# Substitutions in a nanobody against a Capnocytophaga DUF4286 protein

The target is a DUF4286 domain-containing protein from Capnocytophaga: MYVYNLTAVVEQSVLADWQEWFAAVYEPTLAAQEGLKVRVYKVLGAEEAQFAIHHEMSSTSDLQEFVKGQLQALVNQASKRFGEKVLFFGTTLHLNKEF

The starting nanobody, numbered sequentially along its chain: QVQLQESGGGLVQPGGSLRLSCAASGRTFSFYAMGWFRQAPGKGREFVASIAGGFGETDYTDSVKGRFTISRDNAKNTMYLQMNNLKPEDTATYYCARGRNFLGGTEEEWYHHWGQGTQVTVSS

Structure prediction before any mutation:
Amino acid sequence: MYVYNLTAVVEQSVLADWQEWFAAVYEPTLAAQEGLKVRVYKVLGAEEAQFAIHHEMSSTSDLQEFVKGQLQALVNQASKRFGEKVLFFGTTLHLNKEF
Amino acid sequence: QVQLQESGGGLVQPGGSLRLSCAASGRTFSFYAMGWFRQAPGKGREFVASIAGGFGETDYTDSVKGRFTISRDNAKNTMYLQMNNLKPEDTATYYCARGRNFLGGTEEEWYHHWGQGTQVTVSS
């Protein structure tokens, strides 16, 4: 089980516009992708609105293809629209242990 | 309004080495991918190397793999290109560039901010 975590740090001044874009563009685009499960977490206790977006796939090669393709296109679109008011950071995770 | 400034170019003999630096302004340097492109006279600008934001994943064009190393120092807001075993075909103006986000790429349109360029000349 592999997860690409995309963290988005959203300046308060664009938060409403971000949420609107996310619901209108990000969600529908990825909901159509087979083999992909997406979970959106709001980070508690952060001063800025901060979201951890988990993109889960069973294959590391499928996940890499997704990140370099569809995800990068969405992140680039957001970057053009929101500029530096939304900052992104990402990392790849592999399920190591479960109790 | 990010500003990028290259330095470290020069004239070098084949087989020699140079280290290029790119100083960036601003407080968010570590969130952005950085890249090096080069342009020889009369040719288009071509991708050389990139380093992602965050964990710093790197990529290189095939002709420089094993000879060039890209790195970054986020505390100094600076990216570097170590160029070893230089060849005449490496002669070009080298540009540093900053991406629109942490993801790097090989295409010019993925980079929004550009430096002025620094000349590297490899000649016997």

All structures here are computed models, and every binding outcome is a prediction drawn from them, not a measurement.

1. The first design changes the nanobody's Y to I at position 32 in CDR1 and F to L at position 102 in CDR3. Predicted binding is weaker. Both substitutions trade an aromatic ring for an aliphatic side chain, but neither this design nor the start docks reliably, so contacts cannot explain the result. The start remains the working design.

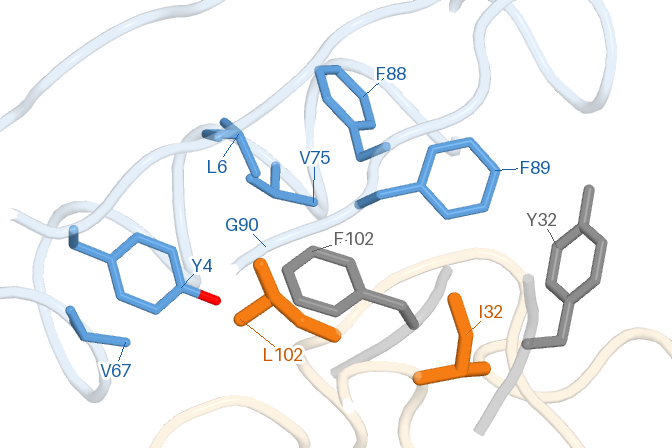
Y to I at 32 and F to L at 102, with old side chains gray, new ones orange and target residues, including L6, F88 and F89, blue. Here and below, any dashes link polar atoms that lie close in one sampled model; the text goes by what most predictions agree on, which may be fewer bonds.

2. R becomes K at position 100 in CDR3, and computed binding goes down. Lysine keeps the positive charge but lacks arginine's flat guanidinium group. With the pose still uncertain, the cause is unclear.

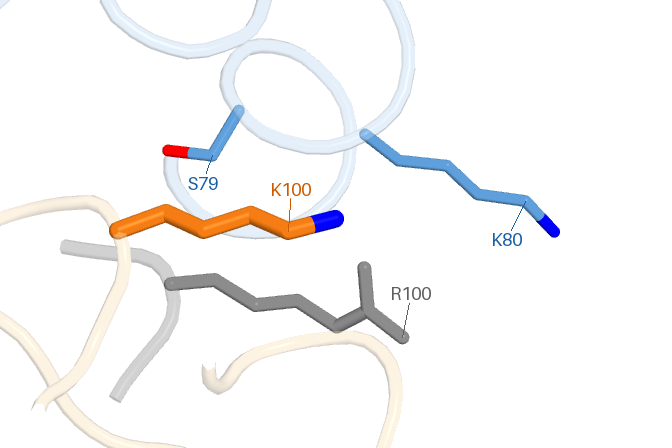
R to K at 100, with target S79 and K80.

3. This design pairs G to M at position 54 in CDR2 with F to T at position 102. Predicted binding weakens. One site gains bulk and the other loses a ring, but there is no dependable complex to show which matters.

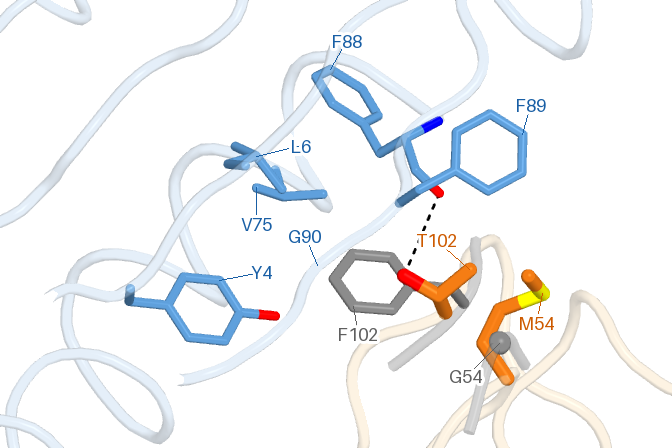
G to M at 54 and F to T at 102, with target residues including L6, F88 and F89.

4. With F to Q at position 31 in CDR1 and W to G at position 110 in CDR3, computed binding drops. The pair removes considerable aromatic surface, though the unsettled pose cannot link that loss to the target.

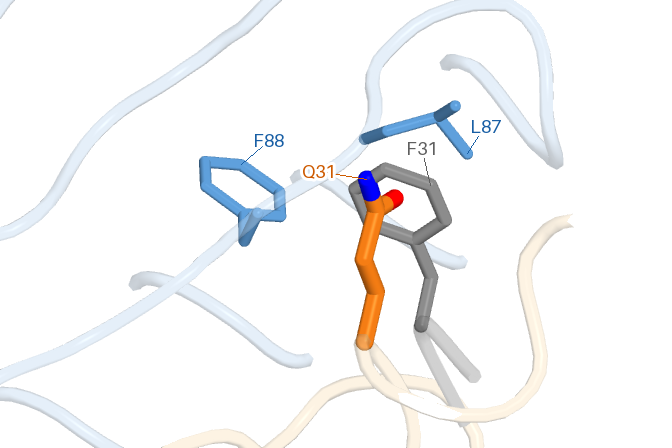
F to Q at 31, with target L87 and F88.

5. Next come Y to S at position 32 and G to R at position 104 in CDR3. The prediction is for weaker binding. CDR1 loses a ring and CDR3 gains a charge, again without a trustworthy pose to interpret.

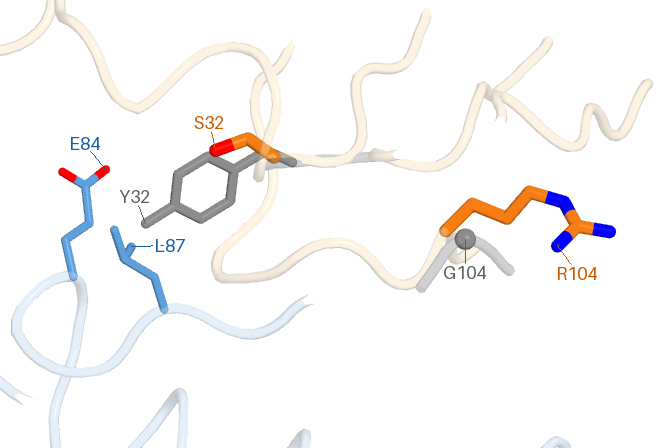
Y to S at 32 and G to R at 104, with target E84 and L87.

6. R to N at position 100 lowers computed binding. A shorter, neutral, polar side chain is not favored here, and the docking remains too uncertain to say why.

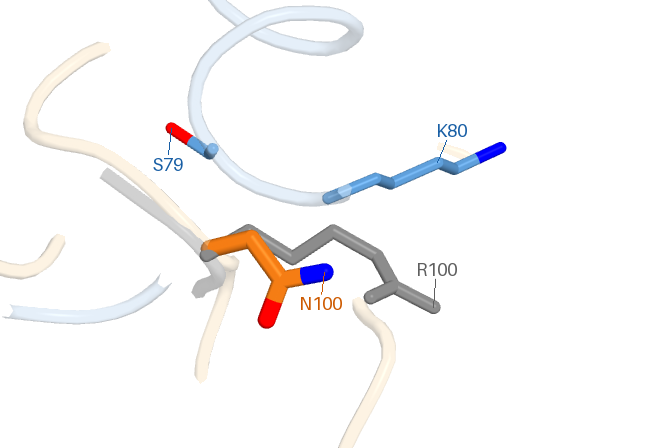
R to N at 100, with target S79 and K80.

7. The substitutions are T to R at position 28 in CDR1 and N to W at position 101 in CDR3. Predicted binding is weaker. Both side chains grow substantially, but no reliable contacts emerge to explain the decline.

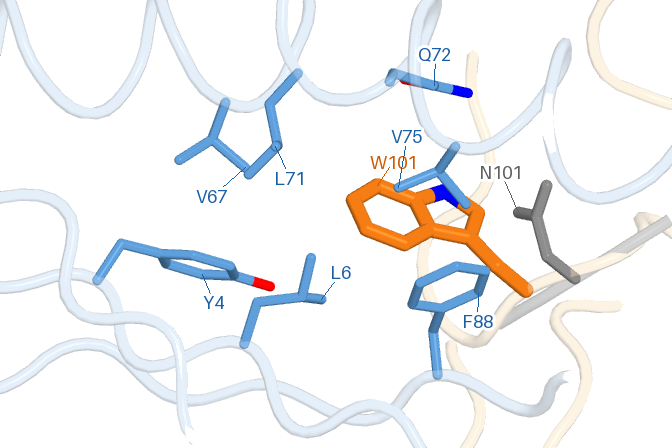
N to W at 101, with target residues including Q72, V75 and F88.

8. F to L at position 31 accompanies R to D at position 100, and computed binding goes down. This design, which reverses the charge at 100, also lacks a settled pose. None of the substitutions so far is kept.

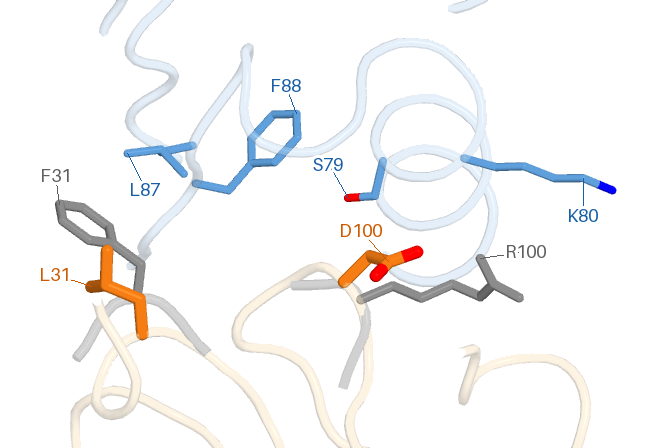
F to L at 31 and R to D at 100, with target S79, K80, L87 and F88.

9. This design combines T to F at position 28 with W to Y at position 110. Predicted binding is much stronger, and a well-defined complex appears. The nanobody's F28 rests against target E84 and L87, while its Y110 lies against the helix residues Q72 and N76.

Phenylalanine offers a broad nonpolar face suited to leucine, and tyrosine's smaller, hydroxyl-tipped ring may suit the polar helix surface. Either or both could account for the gain. This becomes the working design.

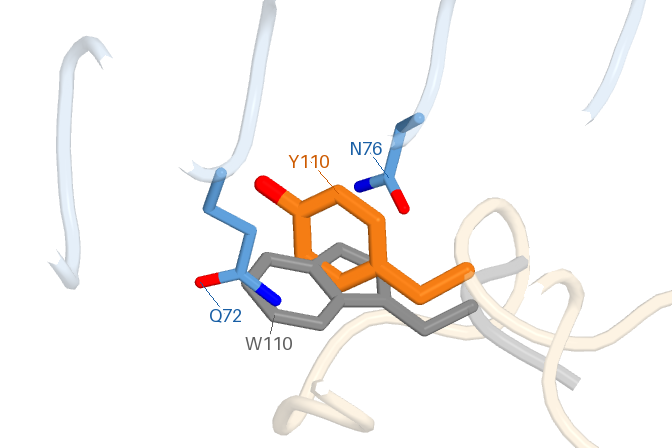
W to Y at 110, with target Q72 and N76.

10. G to Q at position 54 is paired with E to Y at position 109 in CDR3. Computed binding falls sharply, and the pose becomes unreliable. In the working design, G54 only grazes target F89, and E109 only grazes target K80. Glutamine may crowd a spot that suits glycine, or tyrosine may forfeit an attraction to the lysine, but such light contacts do not establish a cause. Both are discarded.

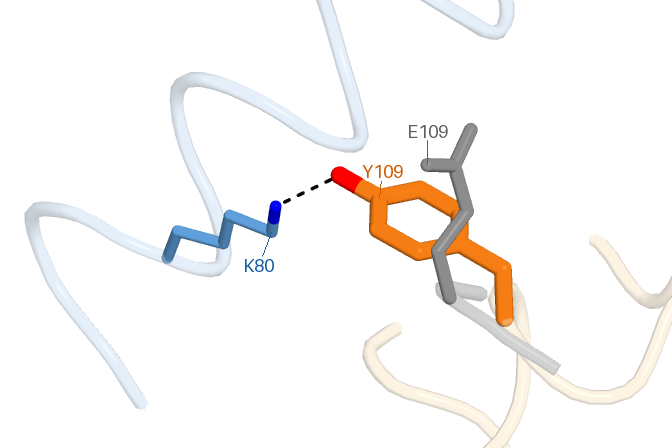
E to Y at 109, with target K80.

11. Within CDR3, R becomes I at position 100 and L becomes F at position 103. Predicted binding is stronger. R100 made a backbone hydrogen bond to target S79 but pressed its positive side chain against the equally positive target K80. I100 lies along target N76, S79 and K80 without that repulsion. F103 retains leucine's contacts with target Q72 and V75 and also reaches V67, while the nanobody's Y110 loses touch with Q72.

Charge relief and broader nonpolar contact are plausible reasons. Removing the charge may not be enough by itself, since N and D at 100 appeared in weaker predictions, albeit in the poorly docked starting background. The pair is carried forward, with neither substitution credited alone.

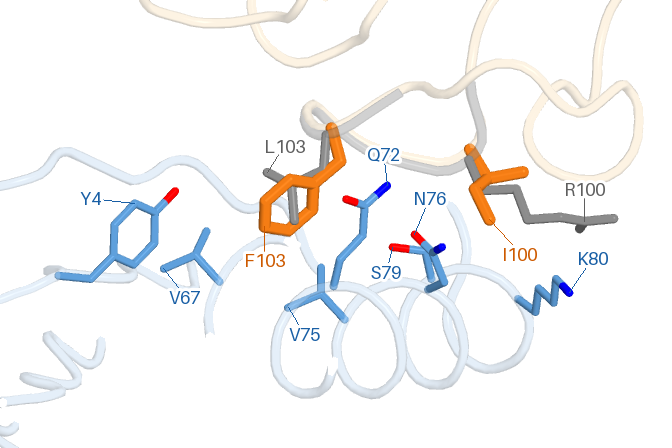
R to I at 100 and L to F at 103, with target residues including V67, V75, S79 and K80.

12. G to Q at position 105 in CDR3 raises computed binding. Glycine had no persistent contact, whereas glutamine leans on target Q72 and hydrogen bonds to both Q72 and N76. Its amide can donate and accept hydrogen bonds, a natural match for these target amides.

Nearby, the nanobody's E109 gains a salt bridge to target K80, and its Y110 now meets that lysine too. The gains apparently outweigh a lost backbone hydrogen bond from nanobody G104 to target Q72. Q105 joins the working design.

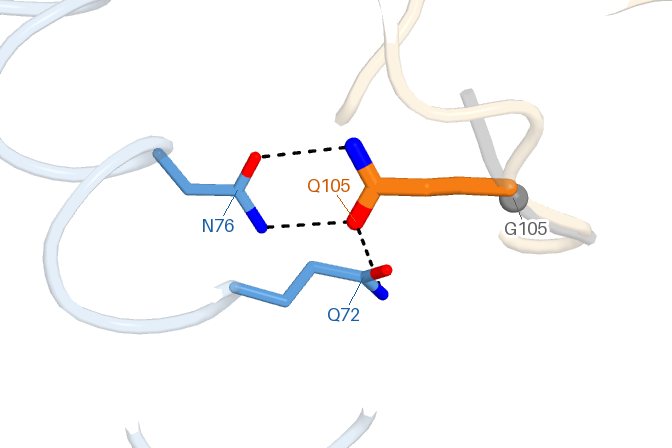
G to Q at 105, with target Q72 and N76.

13. The next design has A to S at position 52 in CDR2 and H to A at position 112 in CDR3. Predicted binding strengthens. Neither residue at 52 keeps contact with the target, and A112 gives up histidine's faint touch on target K80. The contacts do not explain the gain, which may be an indirect effect on loop shape. Both substitutions are retained.

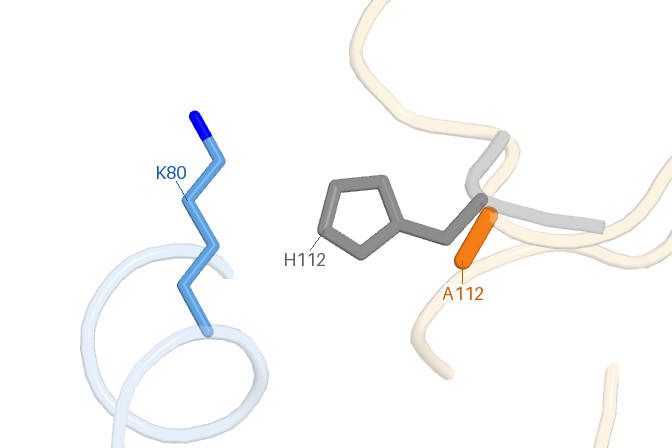
H to A at 112, with target K80.

14. N to L at position 101 makes predicted binding much weaker, and the model no longer places the nanobody reliably. N101 sat against target V75 and S79 and hydrogen bonded to N76 and S79. Leucine is similar in size but its side chain cannot form hydrogen bonds, so the polar amide is probably what this spot needs. The working design keeps N101.

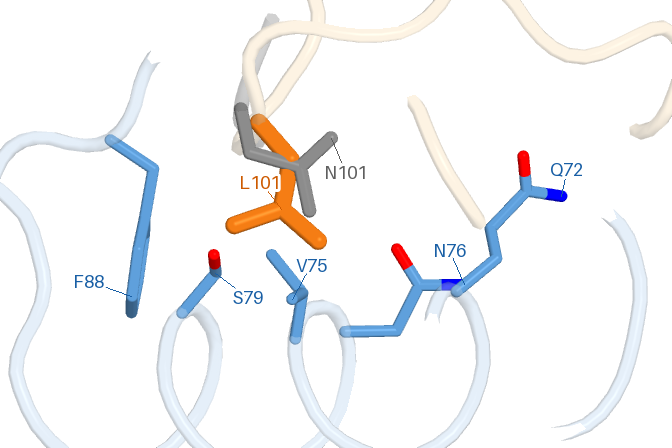
N to L at 101, laid onto the earlier design's pose, with target residues including V75, N76 and S79.

15. Here S becomes V at position 52 and Q returns to G at position 105. Computed binding goes down steeply. Position 105 loses its hydrogen bonds to target Q72 and N76, and nanobody E109 and Y110 lose their hold on target K80, although the backbone bond from nanobody G104 to Q72 returns.

This reversal of design 12 supports the value of Q105. V52 has no lasting target contact, but it may add to the drop indirectly. Neither substitution is kept.

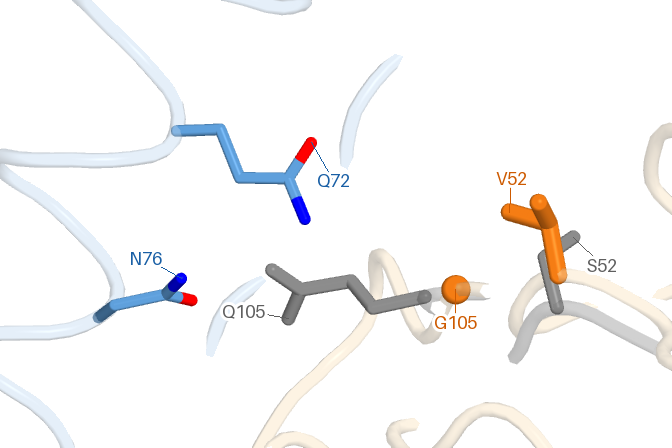
S to V at 52 and Q to G at 105, with target Q72 and N76.

16. Y to D at position 32 comes with F to Q at position 103. Predicted binding is far weaker, with no dependable pose. Y32 had covered target L87, and F103 had nestled against target V67, Q72 and V75. Charged or polar replacements probably suit these largely nonpolar spots poorly, though their effects cannot be separated. The working design stands.

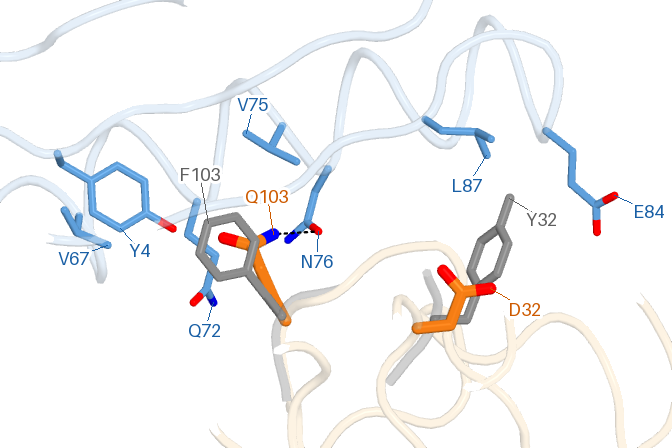
Y to D at 32 and F to Q at 103, with target residues including V67, Q72, V75 and L87.

The best overall is design 13, with far stronger predicted binding than the start and a confidently modeled interface. It carries the substituted residues F28, S52, I100, F103, Q105, Y110 and A112.

Its sequence is: QVQLQESGGGLVQPGGSLRLSCAASGRFFSFYAMGWFRQAPGKGREFVASISGGFGETDYTDSVKGRFTISRDNAKNTMYLQMNNLKPEDTATYYCARGINFFGQTEEEYYAHWGQGTQVTVSS

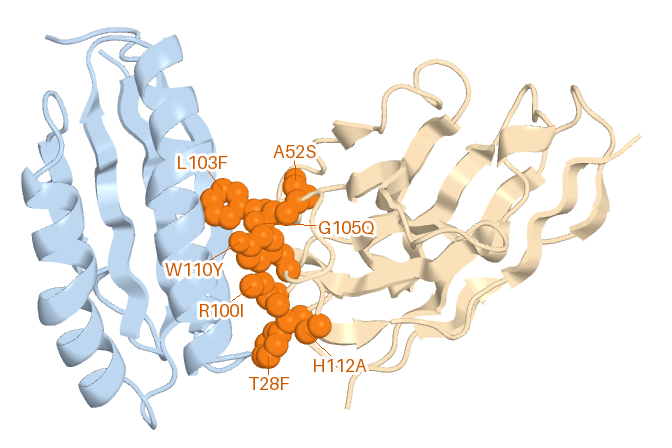
The whole final complex, with the target pale blue, the nanobody pale orange and side chains that differ from the start as orange spheres.

On the target's strand and adjoining loop, the predictions favor aromatic side chains. Nanobody F28, F31 and Y32 gather around target L87, nanobody F102 meets target L6, F88, F89 and G90, and nanobody F55 meets target T91. The nanobody's R98 adds a salt bridge to target E84.

Along the target's helical surface, they favor mixed chemistry, largely from CDR3. Nonpolar F103 covers target V67 and V75, and I100 lies beside target S79 and K80, with a backbone hydrogen bond to S79 in the final model. Amides at nanobody positions 101 and 105 supply hydrogen bonds to target Q72, N76 and S79. Target K80 is paired with the nanobody's acidic E109 and flanked by its Y110.

The clearest thing to avoid is a nonpolar replacement for the nanobody's N101. More tentatively, because the evidence comes from paired substitutions, the predictions argue against removing its aromatic rings or Q105, enlarging G54, losing the acid at 109, or placing positive charge next to target K80.